Client: The target is an acyl carrier protein from Acidobacteriota, with this sequence: MLSMDQFKNIVADQLGIDPKRIQPDSHMMNDLGADSLAMVNIIAEVESQLDVEFDDLDFDEVQTVSDAYQKMIEEIS

The starting minibinder is: SPSPVEAEIRAALAQLVEDALGDEKEYVAHRLKTIFLKYLVRRGVTDVSMEEIVRIAEEFEEEVPEDAKELMRLLIEGLQ

Predicted starting complex, target first:
Amino acid sequence: MLSMDQFKNIVADQLGIDPKRIQPDSHMMNDLGADSLAMVNIIAEVESQLDVEFDDLDFDEVQTVSDAYQKMIEEIS
Amino acid sequence: SPSPVEAEIRAALAQLVEDALGDEKEYVAHRLKTIFLKYLVRRGVTDVSMEEIVRIAEEFEEEVPEDAKELMRLLIEGLQ
């Protein structure tokens, strides 16, 4: 169970940015500066907080925060 | 001189090489990248640029045995 607000807080913490800067249409890499290591670290923190392991970490096609959130939700179910 | 962060990156690279060569499965660049970056996060390496990681991986490639060099090249390709 992962809320959008919880996801945004994880993203903000991992990137060192104010969560108020994060909108659903913000681009993870282009707007927020999330490189590949940061994306994997965000994924790992979600795994830790939810006590799950994701099998597929292919987020190269993820563009926005909303895209990343939906990908996480799909992997949890 | 090598930083503690560089030492951890090198250790994660060594772990990847040992695990991947022992598996005998064909790997692609993206999967190697994902596995390696998860090793880094597990080792607490989270505040380093991808450029620095690539630089260290390129140096490490020179140090590995010939049978691991193609796996290293595939990883480096995926990191870029």

Where do they meet?

Consultant: All structures and outcomes here are computed, and none is measured. The site includes a helical stretch of the target, with Ser36, Leu37, Val40, Asn41, Ile43 and Glu47, and an acidic loop running from its Glu53 to Asp60. The binder mainly presents its second helix. Swaps always refer to the binder, and each mutant is compared with the baseline, the best design so far.

Client: Judge L37Q with M50F: does binding drop?

Consultant: Yes, predicted binding drops. In the baseline, binder Leu37 on helix 2 rests against target Ser36 and Val40, and binder Met50 on helix 3 against target Asp35 and Ser36. The mutant has no reliable placement. Polar glutamine may suit Val40 poorly, or the rigid ring may crowd its neighbours.

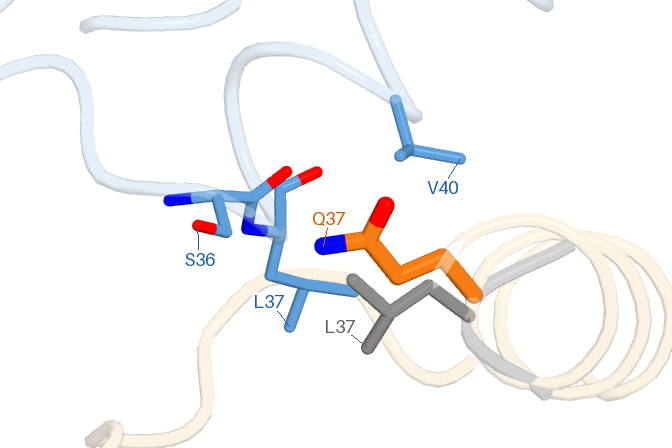
L37Q overlaid on the earlier pose near target Ser36, Leu37 and Val40, with the old side chain gray, the new one orange and target residues blue. Dashes in these pictures mark polar contacts in a single prediction; the description keeps to bonds found in a majority of the models.

Client: True or false: T34I with L40A binds less tightly than the baseline.

Consultant: True, it is predicted to bind less tightly. On helix 2, binder Thr34 only grazes target Leu57, while binder Leu40 leans on target Leu37. The new pose is uncertain, but alanine plausibly gives up that hydrophobic contact.

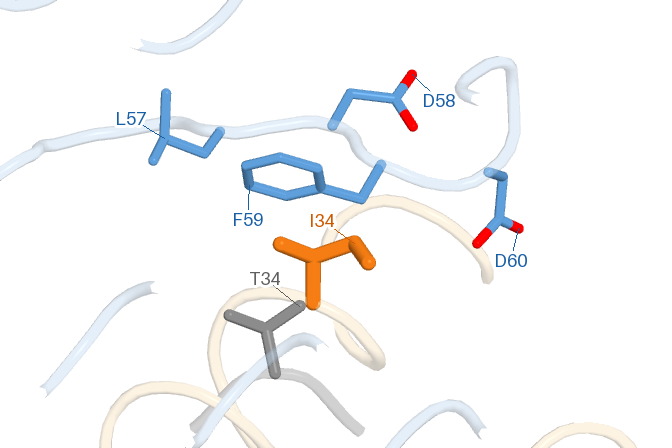
T34I beside target Leu57, Asp58, Phe59 and Asp60.

Client: Give me a call on L40I with V41T: keep, cut or indifferent?

Consultant: Cut; predicted binding worsens. Binder Leu40 meets target Leu37, and binder Val41 meets target Val40 and Asn41. Isoleucine changes the shape and threonine adds a hydroxyl, either of which could disturb this greasy patch. No dependable pose shows which.

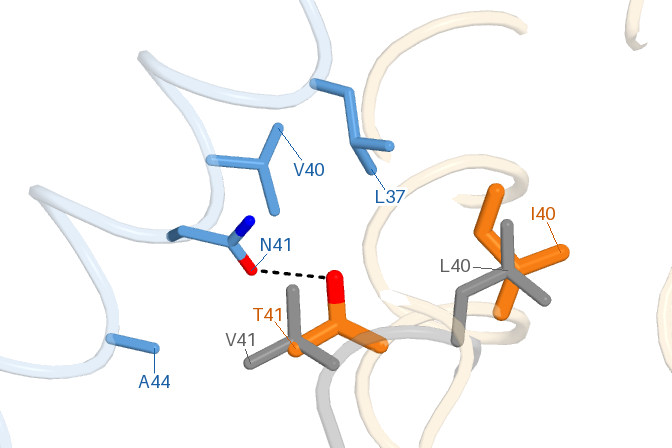
V41T and L40I near target Leu37, Val40, Asn41 and Ala44.

Client: Does the binder do better with L37Y, K38R, L40I and T46D?

Consultant: No, it is predicted to do worse, and its position is unresolved. Besides both leucines, this replaces binder Lys38, which lies along target Val40 and forms a salt bridge with target Glu47, and binder Thr46, a loop residue against target Asn41. Aspartate may be unwelcome near an acidic target, but blame cannot be assigned.

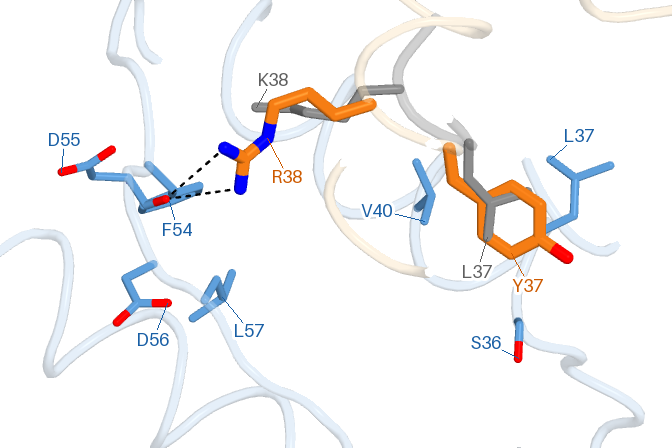
K38R and L37Y with target Ser36, Leu37, Val40 and Phe54 through Leu57.

Client: What consequence do Y27F, H30K and T34F have?

Consultant: Predicted binding becomes much stronger, and this is the new baseline. Where threonine only brushed target Leu57, binder Phe34 nestles against target Ile43, Phe54, Asp55, Leu57 and Phe59. Binder Phe27, in a loop, now skims target Asp55, binder Lys30 makes no lasting contact, and binder Arg31 gains target Asp56. A ring filling a hydrophobic hollow is the likeliest explanation, though that swap is not isolated.

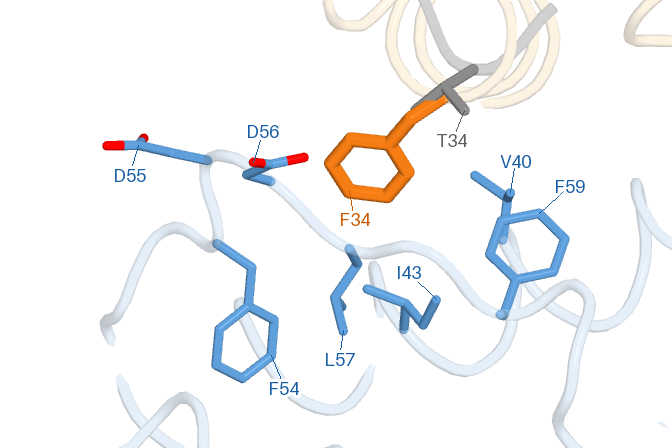
T34F among target Ile43, Phe54, Asp55, Leu57 and Phe59.

Client: Judge K33L, L37Y, V41P and V48M: does binding drop?

Consultant: Yes, it drops sharply in the prediction, leaving no trustworthy pose. Binder Lys33 lies against target Phe59 and pairs with target Asp60, a salt bridge leucine cannot make. Proline may distort helix 2, and tyrosine may crowd target Ser36, Leu37 and Val40. Binder Val48, in a loop, is only marginally involved.

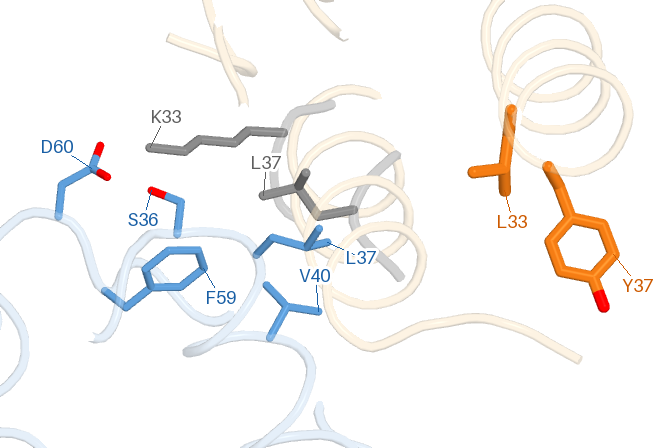
L37Y and K33L overlaid on the earlier pose near target Ser36, Leu37, Val40, Phe59 and Asp60.

Client: True or false: F27L, K38Y and V41I together bind less tightly than the baseline.

Consultant: True, far less tightly by prediction, with no settled placement. Tyrosine lacks the charge that binder Lys38 offers target Glu47, and isoleucine adds bulk against target Val40 and Asn41. Binder Phe27 has only its faint touch on target Asp55 to lose.

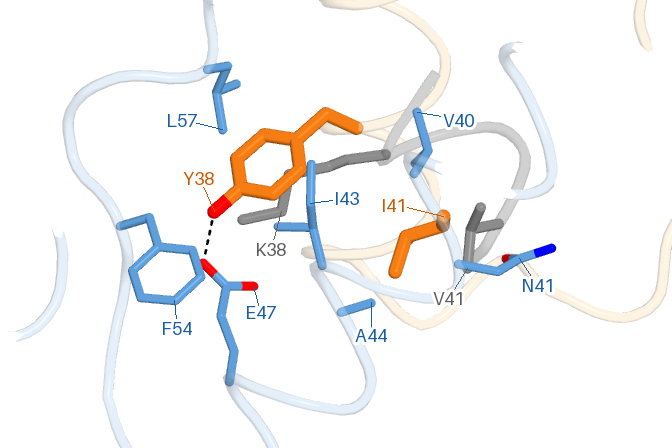
K38Y and V41I near target Val40, Asn41, Ala44 and Glu47.

Client: Your call on L21A with V48I, both in loops?

Consultant: Keep; predicted binding improves, so this becomes the baseline. Binder position 21 stays off the target, and binder Ile48 just grazes target Leu37, as valine does. These contacts do not explain the gain.

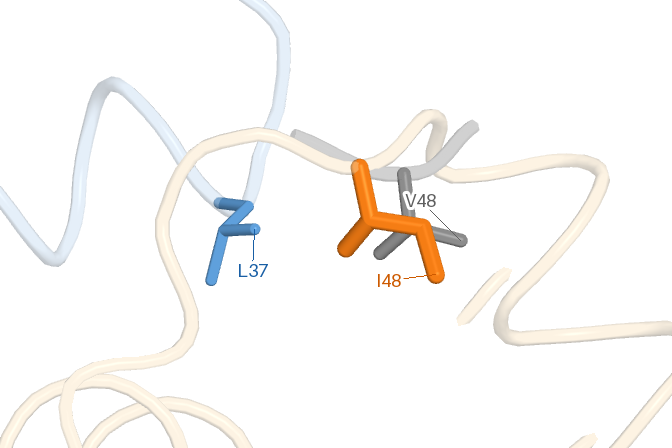
V48I beside target Leu37.

Client: Does the binder do better with R31L, F34R and K38E?

Consultant: No, predicted binding is much worse, and the pose is unreliable. Binder Arg31 lightly touches target Asp56, Phe34 fills the hollow, and Lys38 bonds to target Glu47 and the backbone of target Phe54. Arginine would put charge among hydrophobic side chains, and glutamate would face a like charge, both probably costly.

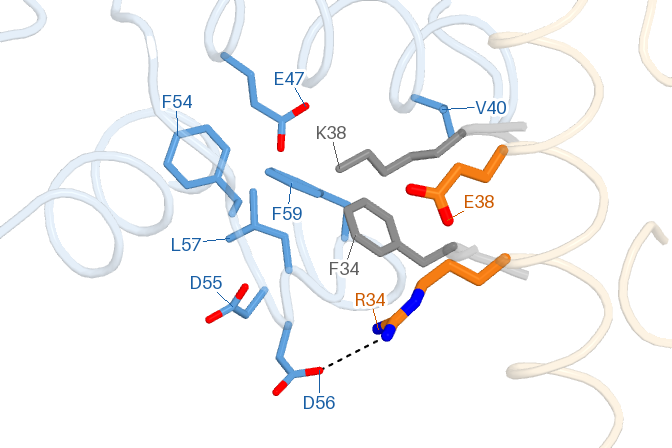
F34R and K38E with target Val40, Glu47, Phe54, Leu57 and Phe59.

Client: What follows from V5T, K30S and F34V?

Consultant: Predicted binding becomes much weaker. Binder Val34 keeps only target Phe59 from the ring's contacts, suggesting it is too small. Binder Lys30 has a salt bridge to target Asp58 in this baseline, which serine reduces to a light touch. Binder Lys33 also loses target Ser36 and Phe59. Binder position 5, on helix 1, stays clear of the target.

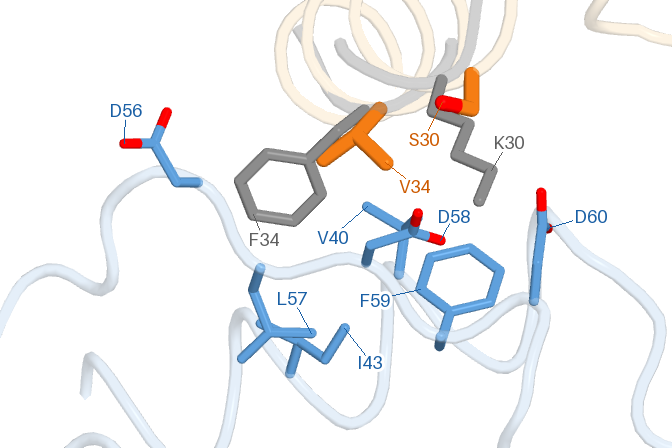
F34V and K30S near target Ile43, Leu57, Asp58, Phe59 and Asp60.

Client: Judge K33R, L37V, L40M and V45S: does binding drop?

Consultant: Yes, the predicted drop is steep, with no credible pose. Arginine keeps the charge of binder Lys33 but may not reproduce its fit against target Ser36, Phe59 and Asp60. Valine shortens the reach toward target Val40, while the swaps at binder Leu40 and loop residue Val45 alter the surroundings of target Leu37.

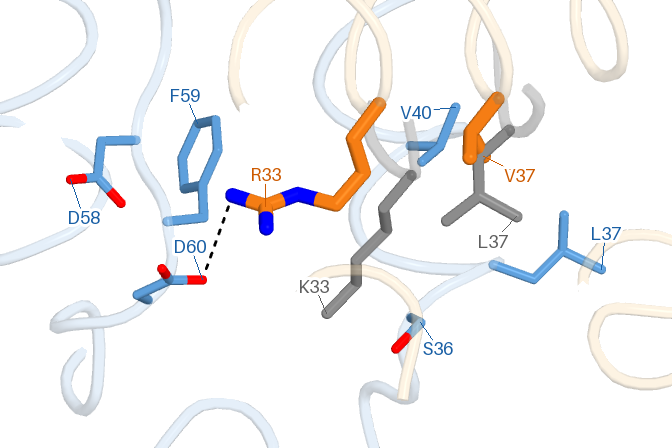
K33R and L37V near target Ser36, Leu37, Val40, Phe59 and Asp60.

Client: True or false: K33R, F34V and K38E together bind less tightly than the baseline.

Consultant: True, the predicted loss is large and the placement doubtful. Shrinking binder Phe34 presumably underfills the hollow, and reversing the charge of binder Lys38 should repel target Glu47. Arginine's own effect remains unknown.

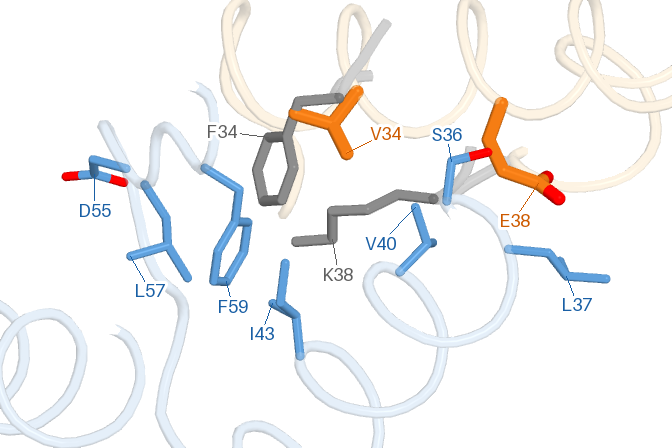
F34V and K38E with target Val40, Ile43, Leu57 and Phe59.

Client: Keep, cut or indifferent on K30H, F34T, R42S and E52K?

Consultant: Cut; predicted binding worsens greatly. Binder Thr34 trades the ring's packing for a hydrogen bond to the backbone of target Leu57. Binder His30 still meets target Asp58, but without a salt bridge, and binder Ser42 gives up arginine's bridge to target Glu53. Binder Lys33 and Val41 lose contacts too, while binder position 52 makes none either way.

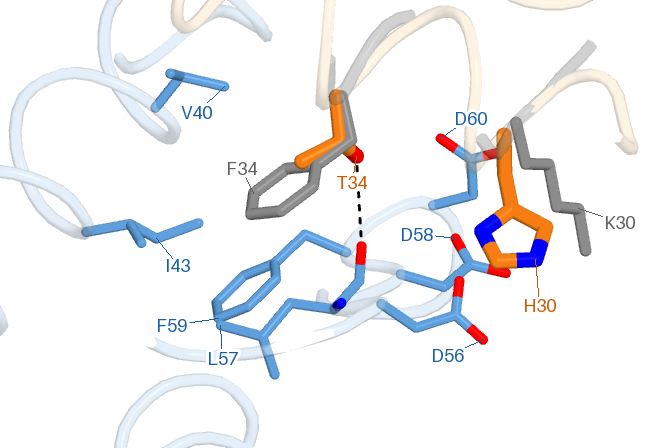
F34T and K30H near target Ile43, Leu57, Asp58 and Phe59.

Client: Does the binder do better with R31D and V45M?

Consultant: No, much worse according to the prediction. Binder Asp31 loses arginine's light contact with target Asp56, while binder Met45 skims target Leu37 just as valine does. Binder Phe34 also slips off target Ile43 and Phe54, and binder Lys33 off target Phe59. Repulsion from the acidic loop may be shifting the helix.

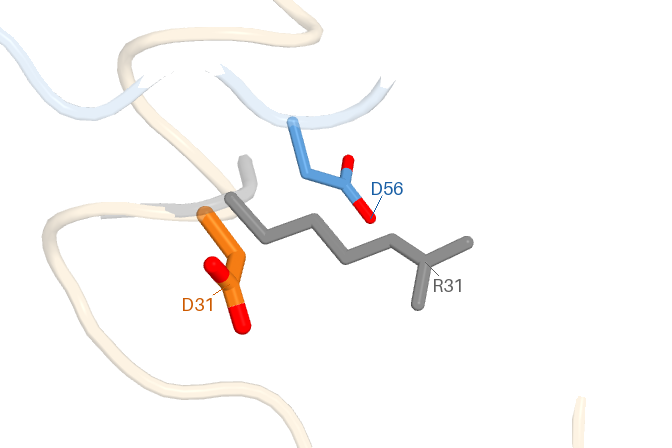
R31D beside target Asp56.

Client: What consequence do A7Q, K30H and F34T have?

Consultant: Predicted binding becomes far weaker. Binder His30 hydrogen-bonds to target Asp58 in place of the salt bridge, and binder Thr34 hardly reaches target Leu57. Binder Lys33 loses target Ser36 and Phe59, and binder Met50 loses target Asp35. Binder position 7 is off the interface. The emptied hollow again seems the main suspect.

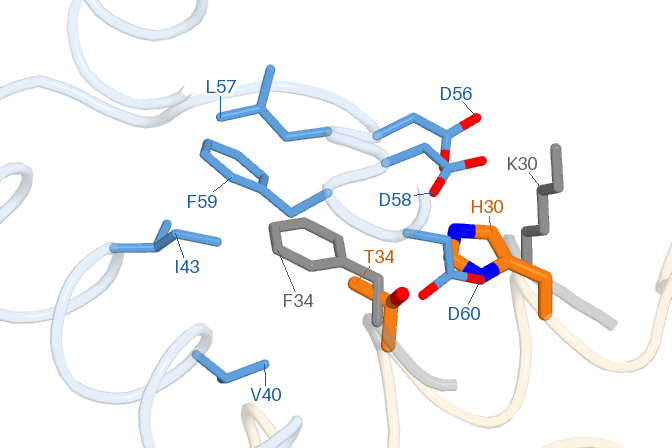
F34T and K30H with target Ile43, Leu57, Asp58 and Phe59.

Client: Judge E18R, D19E, A29P and V54Y: does binding drop?

Consultant: No, predicted binding climbs, making this the baseline. These binder positions, spread over all three helices, have no steady target contact before or after, and binder Phe34 even loses target Asp55. The contacts leave the gain unexplained, although E18R does make the binder less negative opposite an acidic partner.

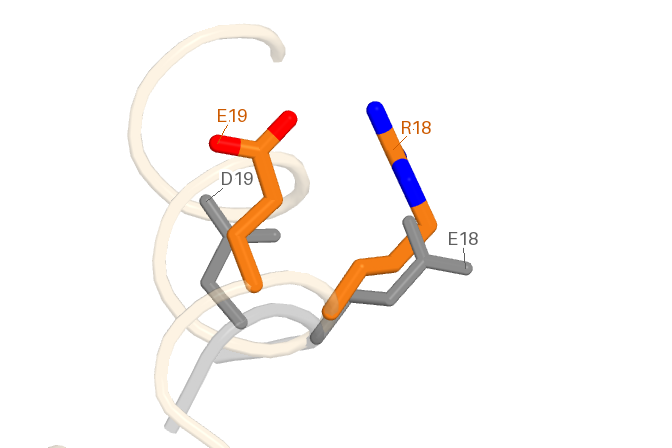
E18R and D19E, with no target residue close enough to draw.

Client: True or false: K30H, F34Y, L37F and K38R together bind less tightly than the baseline.

Consultant: True, predicted binding falls heavily and no convincing pose emerges. The swaps look conservative, but histidine may give up the bridge to target Asp58, tyrosine brings a hydroxyl to the hollow, and phenylalanine adds bulk over target Val40. Arginine may miss lysine's fit with target Glu47 and the Phe54 backbone. Their effects cannot be separated.

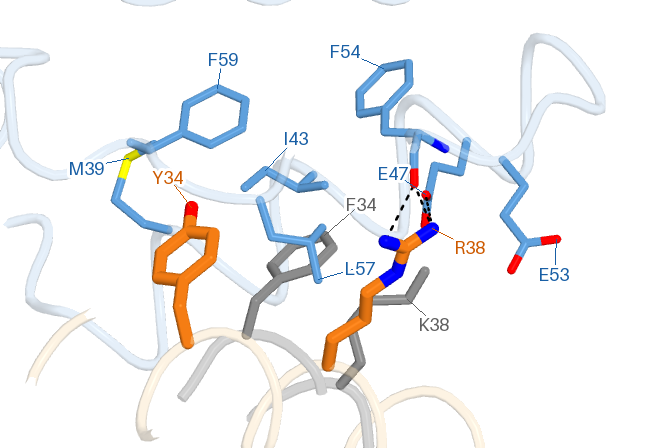
F34Y and K38R near target Ile43, Glu47, Phe54, Leu57 and Phe59.

Client: Which design comes out best?

Consultant: The one carrying Y27F, H30K, T34F, L21A, V48I, E18R, D19E, A29P and V54Y. It is predicted to bind far better than the start, with a confidently modelled interface: SPSPVEAEIRAALAQLVREAAGDEKEFVPKRLKFIFLKYLVRRGVTDISMEEIYRIAEEFEEEVPEDAKELMRLLIEGLQ

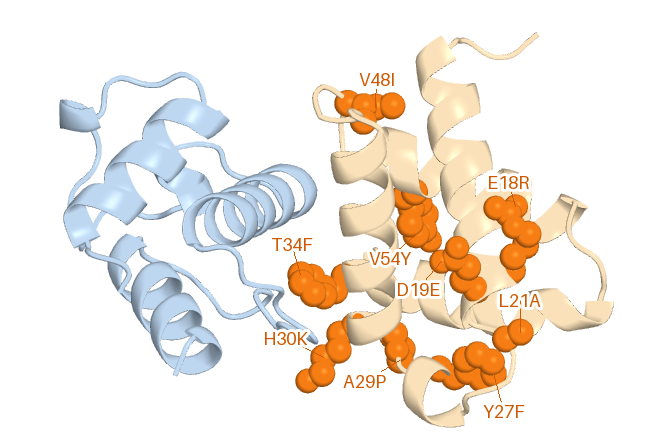
The whole final complex, with the target pale blue, the binder pale orange and side chains that differ from the start as orange spheres.

Client: So what does this target want from a binder?

Consultant: The predictions favor a helix with a hydrophobic centre and positive edges. Binder Phe34 fills the hollow formed by target Ile43, Phe54, Leu57 and Phe59. Binder Leu37, Leu40, Val41 and Met50 cover the patch around target Ser36, Leu37 and Val40. Around them, binder Lys30 pairs with target Asp58, Arg31 with target Asp55, Lys33 with target Asp60, Lys38 with target Glu47, and Arg42 with target Glu53.

They disfavor small or polar side chains at binder position 34, acids at 31 or 38, and reshaping the aliphatic residues at 37, 40 and 41. Since every mutant combines swaps, these preferences are inferences from the overall pattern.